The binder covered a surface of the Robbsia andropogonis thioesterase where an exposed β-strand ran beside a partly hydrophobic helix, with loops at the margins. The starting design was a nanobody (VHH).

Target sequence: MDAYGHVNNSMYFVYMDQLRILWLESLGLQRPVGQGPAVVNAFMNYRRQLIYPADIICTLYAKPPGRSSMNTRFDVRRQDQPDVVVSDGGATVVWTDYALGQSVPLPDALRARLPAPLA

Starting nanobody: DVQLVESGGGLVQPGGSLRLSCAASGRNVSRSTIGWFRQAPGKEREFVVAIDRRGNTFDAVSLEGRFTISRDNAKNTVYLQINSLRPEDTAVYYCASSIASLGGYRTDAIILAYWGQGTLVTVSS

Folding the sequences together gives this model.
């Protein structure tokens, strides 16, 4: 929160990160010990200011994946004006062996929940 | 396991009408917010309409009321009625369902993160 009652720009990244974690957990993925998601890039575009109190609709979805990566997309809209995007962003997530610091293929169960690669 | 399956897409003439269905499993549509979005080739995903568990609707003003959402709790299905179809309505239509709420300071957030595979609507010539 900032001193003028606006949603702080960094809070949009917090929302995006929290939603991605909730989403991944909701899939019930079985993952090998020491492997998991790593965010290698994230961005946010601030189109409109959002003033507290704020009732919002957030979306989170993924684009068709690569071998080890997926590109997620996130947007925020007001509930009372949902056709206007107030902020949009995304993150590139790479499935990683944390001990080796190397990419590994996305789990099959995760891939099954993502859109098919484009023809 | 939550699944959403859209159906009812196809090739239609301008001025026609079409009803899309979003059949849910693993979740009751009566206890969720369900929304419809669309994505035309080369464009970002666009909000169309949503309905919450209380029956309140959230409507895209730019679509001028041509899109009506309804819910059939007995069939665990949400519908999108599209009237007066125009070529610009050509898109893949997705339904989305809410997950658990994310609470924050003075913010009520509906989170749409479960998606169907989409159904293609093509409005010819």
């Amino acid at each position: 929160m900032d001193a003028y009652g606006h949603v702080n720009n960094s809070m949009y990244f917090v929302y995006m990160d929290q939603l991605r974690i909730l989403w991944l957990e909701s899939l019930g993925l079985q993952r090998p010990v020491g492997q998991g998601p790593a965010v290698v890039n994230a961005f946010m575009n601030y189109r409109r200011q959002l003033i507290y109190p704020a009732d919002i609709i957030c979306t989170l979805y993924a684009k068709p994946p690569g071998r080890s990566s997926m590109n997620t997309r996130f947007d925020v809209r007001r509930q009372d004006q949902p056709d206007v995007v107030v902020s949009d962003g995304g993150a590139t997530v790479v499935w990683t062996d944390y001990a080796l610091g190397q990419s590994v293929p996305l789990p099959d169960a995760l891939r099954a929940r993502l859109p098919a690669p484009l023809a | 396991d939550v699944q959403l399956v859209e159906s009812g897409g196809g090739l239609v003439q301008p001025g026609g009408s079409l009803r899309l269905s979003c059949a849910a499993s693993g979740r009751n549509v009566s206890r969720s917010t369900i929304g419809w979005f669309r994505q035309a080739p080369g464009k970002e995903r666009e909000f169309v309409v949503a309905i919450d568990r209380r029956g309140n609707t959230f409507d895209a003003v730019s679509l001028e009321g041509r899109f009506t959402i309804s819910r059939d709790n007995a069939k665990n299905t949400v519908y999108l009625q599209i009237n007066s179809l125009r070529p610009e309505d050509t898109a893949v239509y997705y339904c989305a369902s809410s997950i658990a709420s994310l609470g924050g300071y003075r913010t009520d957030a509906i989170i749409l993160a479960y998606w169907g595979q989409g159904t293609l609507v093509t409005v010819s010539s």

All structures and effects on binding were computed, not measured. Numbering is sequential along each chain rather than by an antibody scheme, and residues belong to the binder unless assigned to the target.

Initially, CDR3 residues D108, I110 and L112 paired through backbone hydrogen bonds with target A54, I56, C58 and L60. L102, I111 and Y114 met the helix, while framework residues F37, F47 and W115 also packed against the strand. Each step mutated the best design so far, termed the parent, and was compared with it.

## Step 1: D59H/I110M

In CDR2, D59 grazed target P82, while I110 paired with the strand and lay against target I57 and Q79. Predicted binding was greatly reduced, and no reliable complex was obtained. Losing a β-branched, strand-favoring isoleucine may have contributed, although the two mutations were not separated.

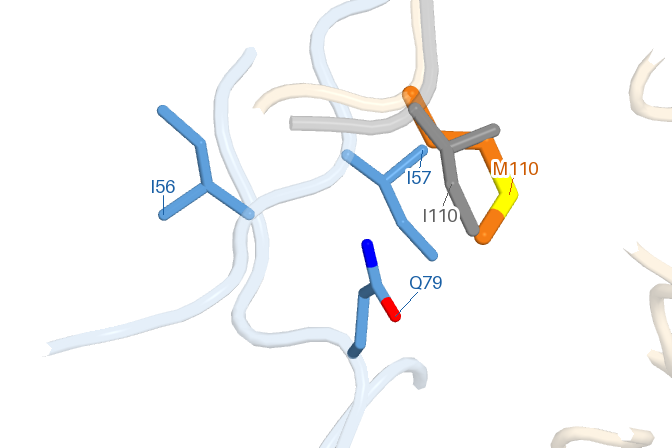
I110M near target I56, I57 and Q79, with the old side chain gray, the new one orange and target residues blue. Each close-up shows one of several predicted models, with close polar atoms joined by dashes; the text follows the consensus of the predictions, so the two can differ.

## Step 2: R106T/D108Q/L112S

R106 rested on target Y52, D108 against the like-charged target D55, and L112 on target I57 and T59. Together the mutations sharply reduced predicted binding. The binder could not be placed with confidence. Serine would remove most of leucine's hydrophobic surface, one of several possible causes.

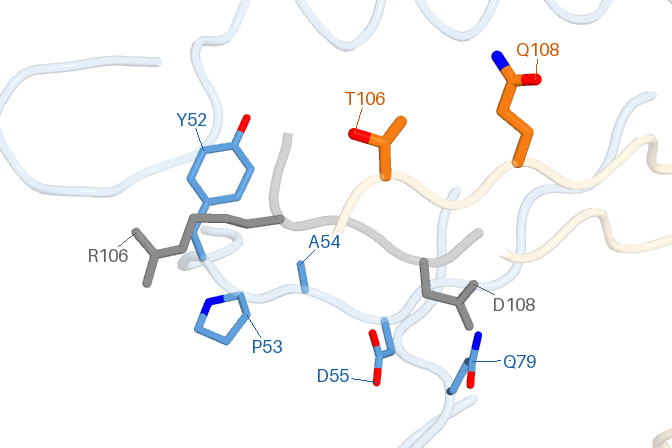
D108Q and R106T overlaid on the parent's pose, with target Y52, P53, A54, D55 and Q79.

## Step 3: L112Y

Besides covering target I57 and T59, L112 made backbone hydrogen bonds to target C58 and L60. With tyrosine there, predicted binding was greatly reduced. No dependable pose emerged, suggesting that the larger, hydroxyl-bearing side chain fitted poorly over the strand.

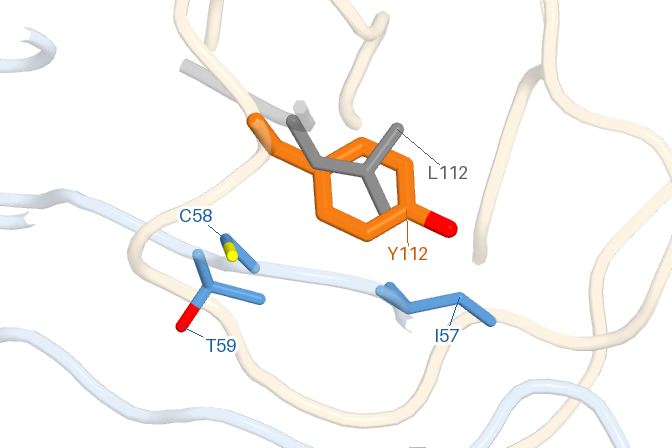
L112Y overlaid on the parent's pose, with target I57, C58 and T59.

## Step 4: G104R

G104, in CDR3, had no persistent contact with the target. Arginine improved predicted binding, and this variant became the parent. R104 also lacked a steady partner, and packing was lost between F58 and target I57, R106 and target Y52, and T107 and target I56. The contacts did not explain the gain, though replacing glycine may have restrained the loop.

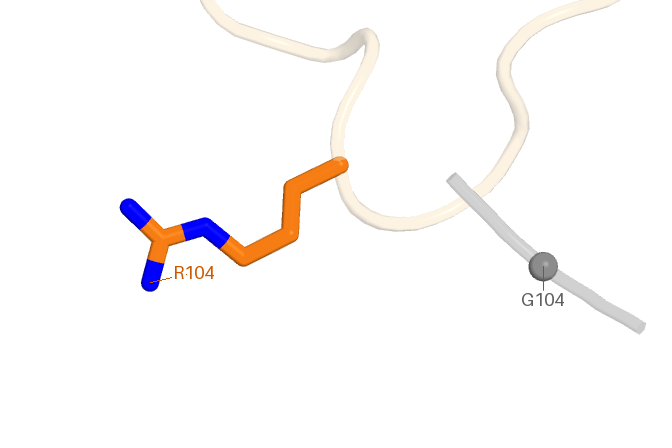
G104R, with the old binder superposed on the new pose.

## Step 5: D108G/A109R

In the new parent, D108 lay against target D55 and hydrogen-bonded through its backbone to target I56 and Q79; A109 touched target I56. A large reduction in predicted binding followed. Both new residues only skimmed the strand. Glycine's flexibility or arginine's bulk could have disrupted the pairing.

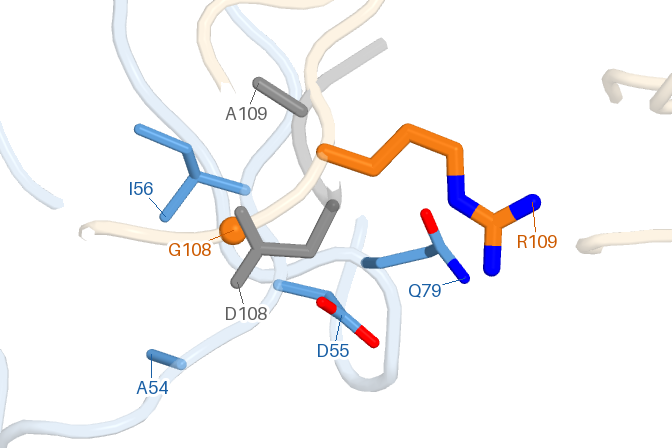
D108G and A109R with target A54, D55, I56 and Q79.

## Step 6: D108Y

This mutation replaced the aspartate beside target D55 with an uncharged aromatic residue. Predicted binding was essentially unchanged, and the parent was kept. Y108 made backbone hydrogen bonds to target A54 and I56, suggesting that the main chain mattered more here than the side chain.

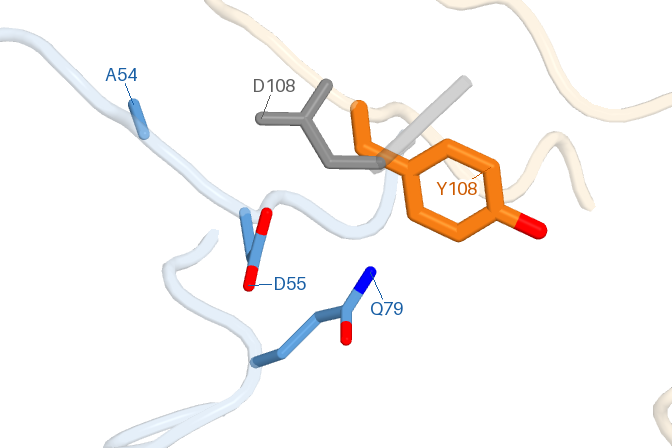
D108Y with target A54, D55 and Q79.

## Step 7: R106Y/A109L/Y114E

R106 hydrogen-bonded to target Y15 and A54 and, like A109, touched target I56. Y114 packed against and hydrogen-bonded to target S26. The combination reduced predicted binding. L109 still reached target I56, but Y106 had no stable contact and E114 scarcely met target S26, so weaker anchoring to the helix was a plausible cause.

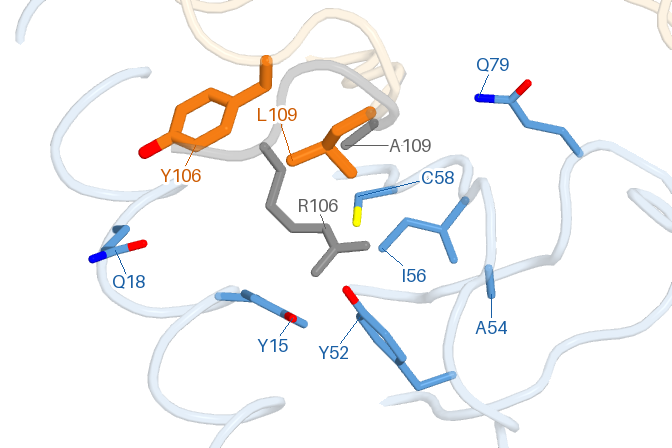
R106Y and A109L with target Y15, Q18, Y52, A54, I56, C58 and Q79.

## Step 8: D59S

D59 sat at the edge of the interface, just brushing target P82. Serine left predicted binding about the same and was not retained. Its contact was equally marginal, consistent with a position that contributed little.

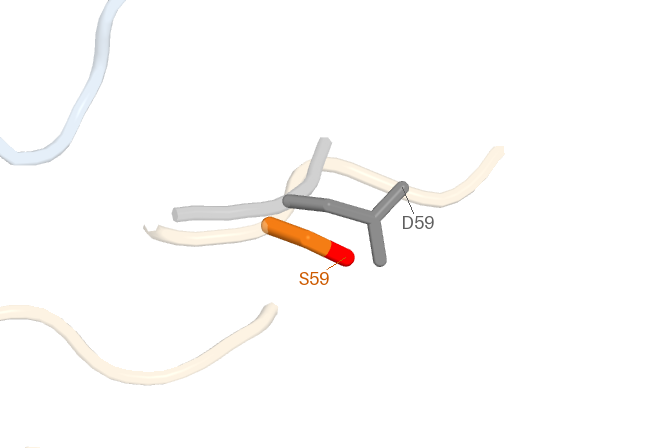
The D59S mutation in close-up.

## Step 9: F58Y/I99L/D108R

F58 in CDR2 contacted target Q79, I99 in CDR3 contacted target W23, and D108 adjoined target D55. There was no appreciable change in predicted binding, so the parent stayed. Y58 kept its partner, L99 only brushed target L22 and S26, and R108 leaned on target P53 without forming a salt bridge. Small gains and losses may have cancelled.

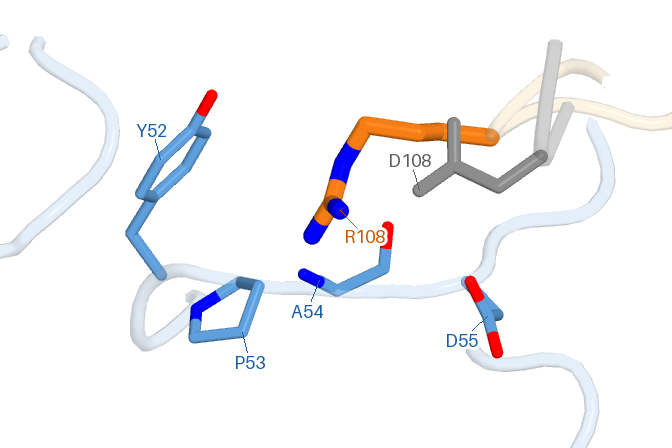
D108R with target Y52, P53, A54 and D55.

## Step 10: D108T

Threonine, which is neutral and β-branched, replaced the aspartate next to target D55. Predicted binding was effectively unaltered, and the mutation was not adopted. T108 paired with target A54 and I56, and T107 gained packing on both. As in step 6, relieving charge repulsion appeared insufficient for a gain.

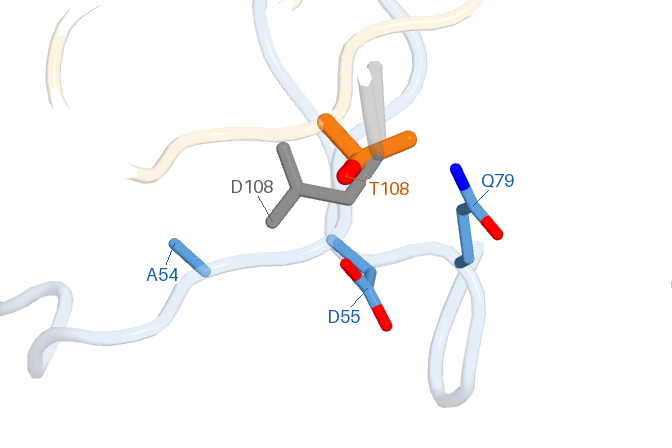
D108T with target A54, D55 and Q79.

## Step 11: L102Y/D108R

L102 made only glancing contact with target L19 and L22, while D108 still faced target D55. Predicted binding improved, and both mutations were carried forward. Y102 packed against target Q18, L19 and L22, and R108 formed a salt bridge with target D55 while pairing with the strand. Fuller helix coverage and complementary charge may both have helped, although D108R had brought no net gain in the step 9 combination.

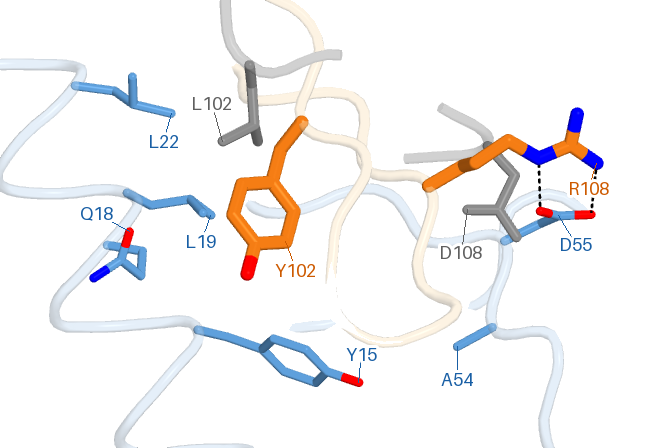
D108R and L102Y with target Y15, Q18, L19, L22, A54 and D55.

## Step 12: I99M/L112P

I99 lay against target L22, W23 and S26; L112 touched target I57 and paired with target C58 and L60. This variant showed greatly reduced predicted binding and no trustworthy pose. Proline lacks an amide hydrogen and probably broke the strand pairing, though an effect of I99M could not be excluded.

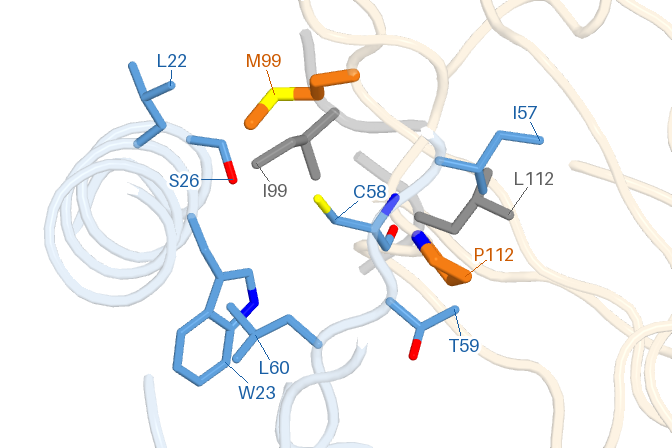
L112P and I99M overlaid on the parent's pose, with target L22, W23, S26 and I57 to L60.

## Step 13: Y105I/R108Y/I110W

Y105 covered target M11 and V14, R108 bridged to target D55, and I110 rested on target I57. Predicted binding was strongly reduced. W110 preserved the backbone pairing, but the salt bridge vanished, I105 had no lasting contact, and I99 and Y102 lost some helix packing. Strand pairing apparently could not compensate for these side-chain losses.

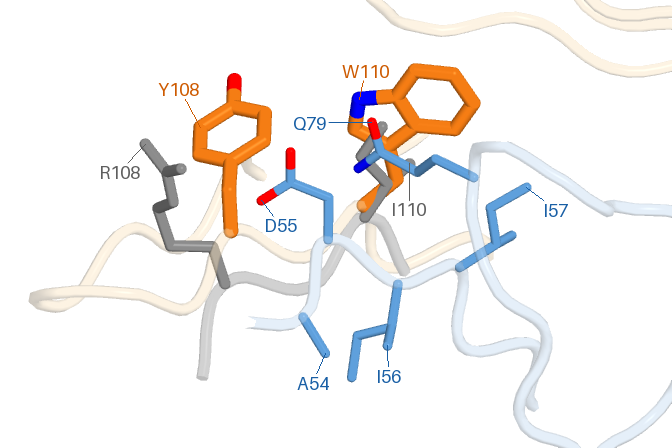
I110W and R108Y with target A54, D55, I56, I57 and Q79.

## Step 14: F58Y/R104E/R108E

F58 touched target I57 and Q79, R104 had no regular partner, and R108 engaged target D55. The result was reduced predicted binding. Y58 kept its contacts and E108 its strand pairing, but the salt bridge was lost, as were the helix contacts of Y105 and the hydrogen bond from T107 to target Y15. The charge reversals may have unsettled the loop.

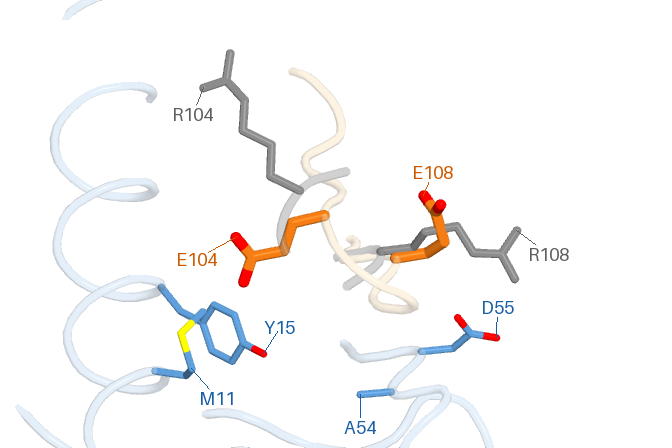
R108E and R104E with target M11, Y15, A54 and D55.

## Step 15: F58Y/I111V/L112F

F58 contacted target I57 and Q79, I111 faced target L19, and the strand-paired L112 touched target I57. These mutations improved predicted binding, giving a new parent. Y58 and F112 retained their predecessors' contacts, while V111 additionally reached target C58. A closer fit on both faces of the strand was plausible, but no single mutation could be credited. The contrast with L112Y may have reflected phenylalanine's lack of a hydroxyl or its different neighbors.

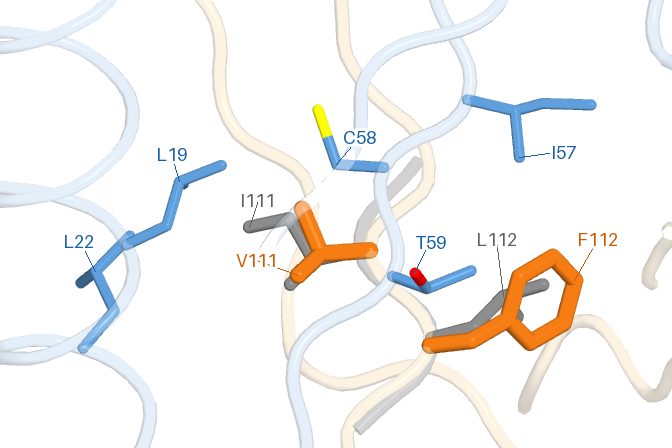
L112F and I111V with target L19, L22, I57, C58 and T59.

## Step 16: I110R/F112M

I110 and F112 flanked target I57 and together paired with target I56, C58 and L60. Predicted binding was severely reduced. The binder shifted and those hydrogen bonds disappeared, leaving R110 without a steady partner and M112 against target T59. F47 and Y58 also left target I57, suggesting that a charge or more flexible side chains had disrupted this hydrophobic cluster.

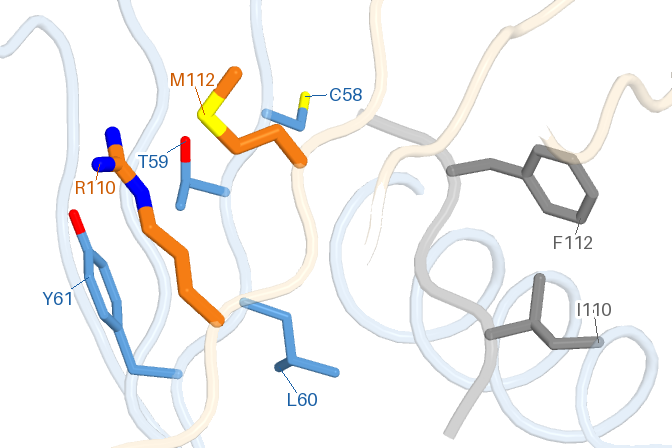
I110R and F112M with target C58, T59, L60 and Y61, and the old binder superposed on the new pose.

## Final design and target preferences

The best design came from step 15 and carried F58Y/L102Y/G104R/D108R/I111V/L112F. Its predicted binding was greatly improved over the start, and its interface was modelled with confidence.

Final nanobody: DVQLVESGGGLVQPGGSLRLSCAASGRNVSRSTIGWFRQAPGKEREFVVAIDRRGNTYDAVSLEGRFTISRDNAKNTVYLQINSLRPEDTAVYYCASSIASYGRYRTRAIVFAYWGQGTLVTVSS

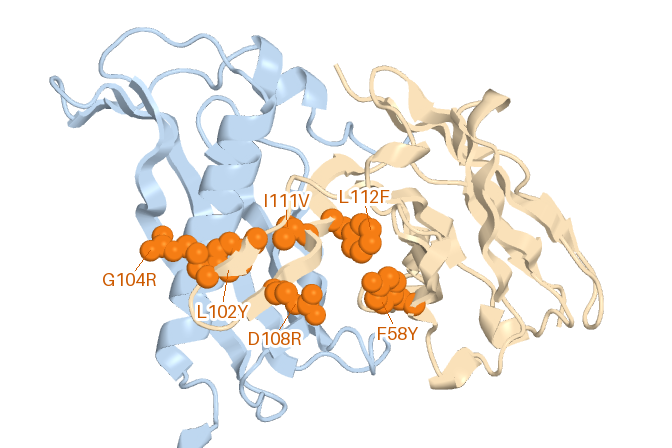
The final complex, with the target pale blue, the binder pale orange and side chains that differ from the start as orange spheres.

The predictions favored a CDR3 that extended the target's sheet through the backbone of positions 108, 110 and 112. Isoleucine at 110 and leucine or phenylalanine at 112 joined F47 and an aromatic residue at 58 around target I57, while valine or isoleucine at 111 faced target L19. Position 108 accepted varied side chains, with arginine able to bridge to target D55. Along the helix, the favored design placed tyrosines at 102, 105 and 114. Arginine was preferred to glycine at 104 despite having no steady contact.

The predictions disfavored tyrosine at 112 and every combination that replaced I110 or put serine, proline or methionine at 112. They also argued against glycine at 108 with arginine at 109, glutamates at both 104 and 108, and combinations that stripped helix contacts from Y105, R106 or Y114. Apart from L112Y, these cautions rested on mutations made in groups.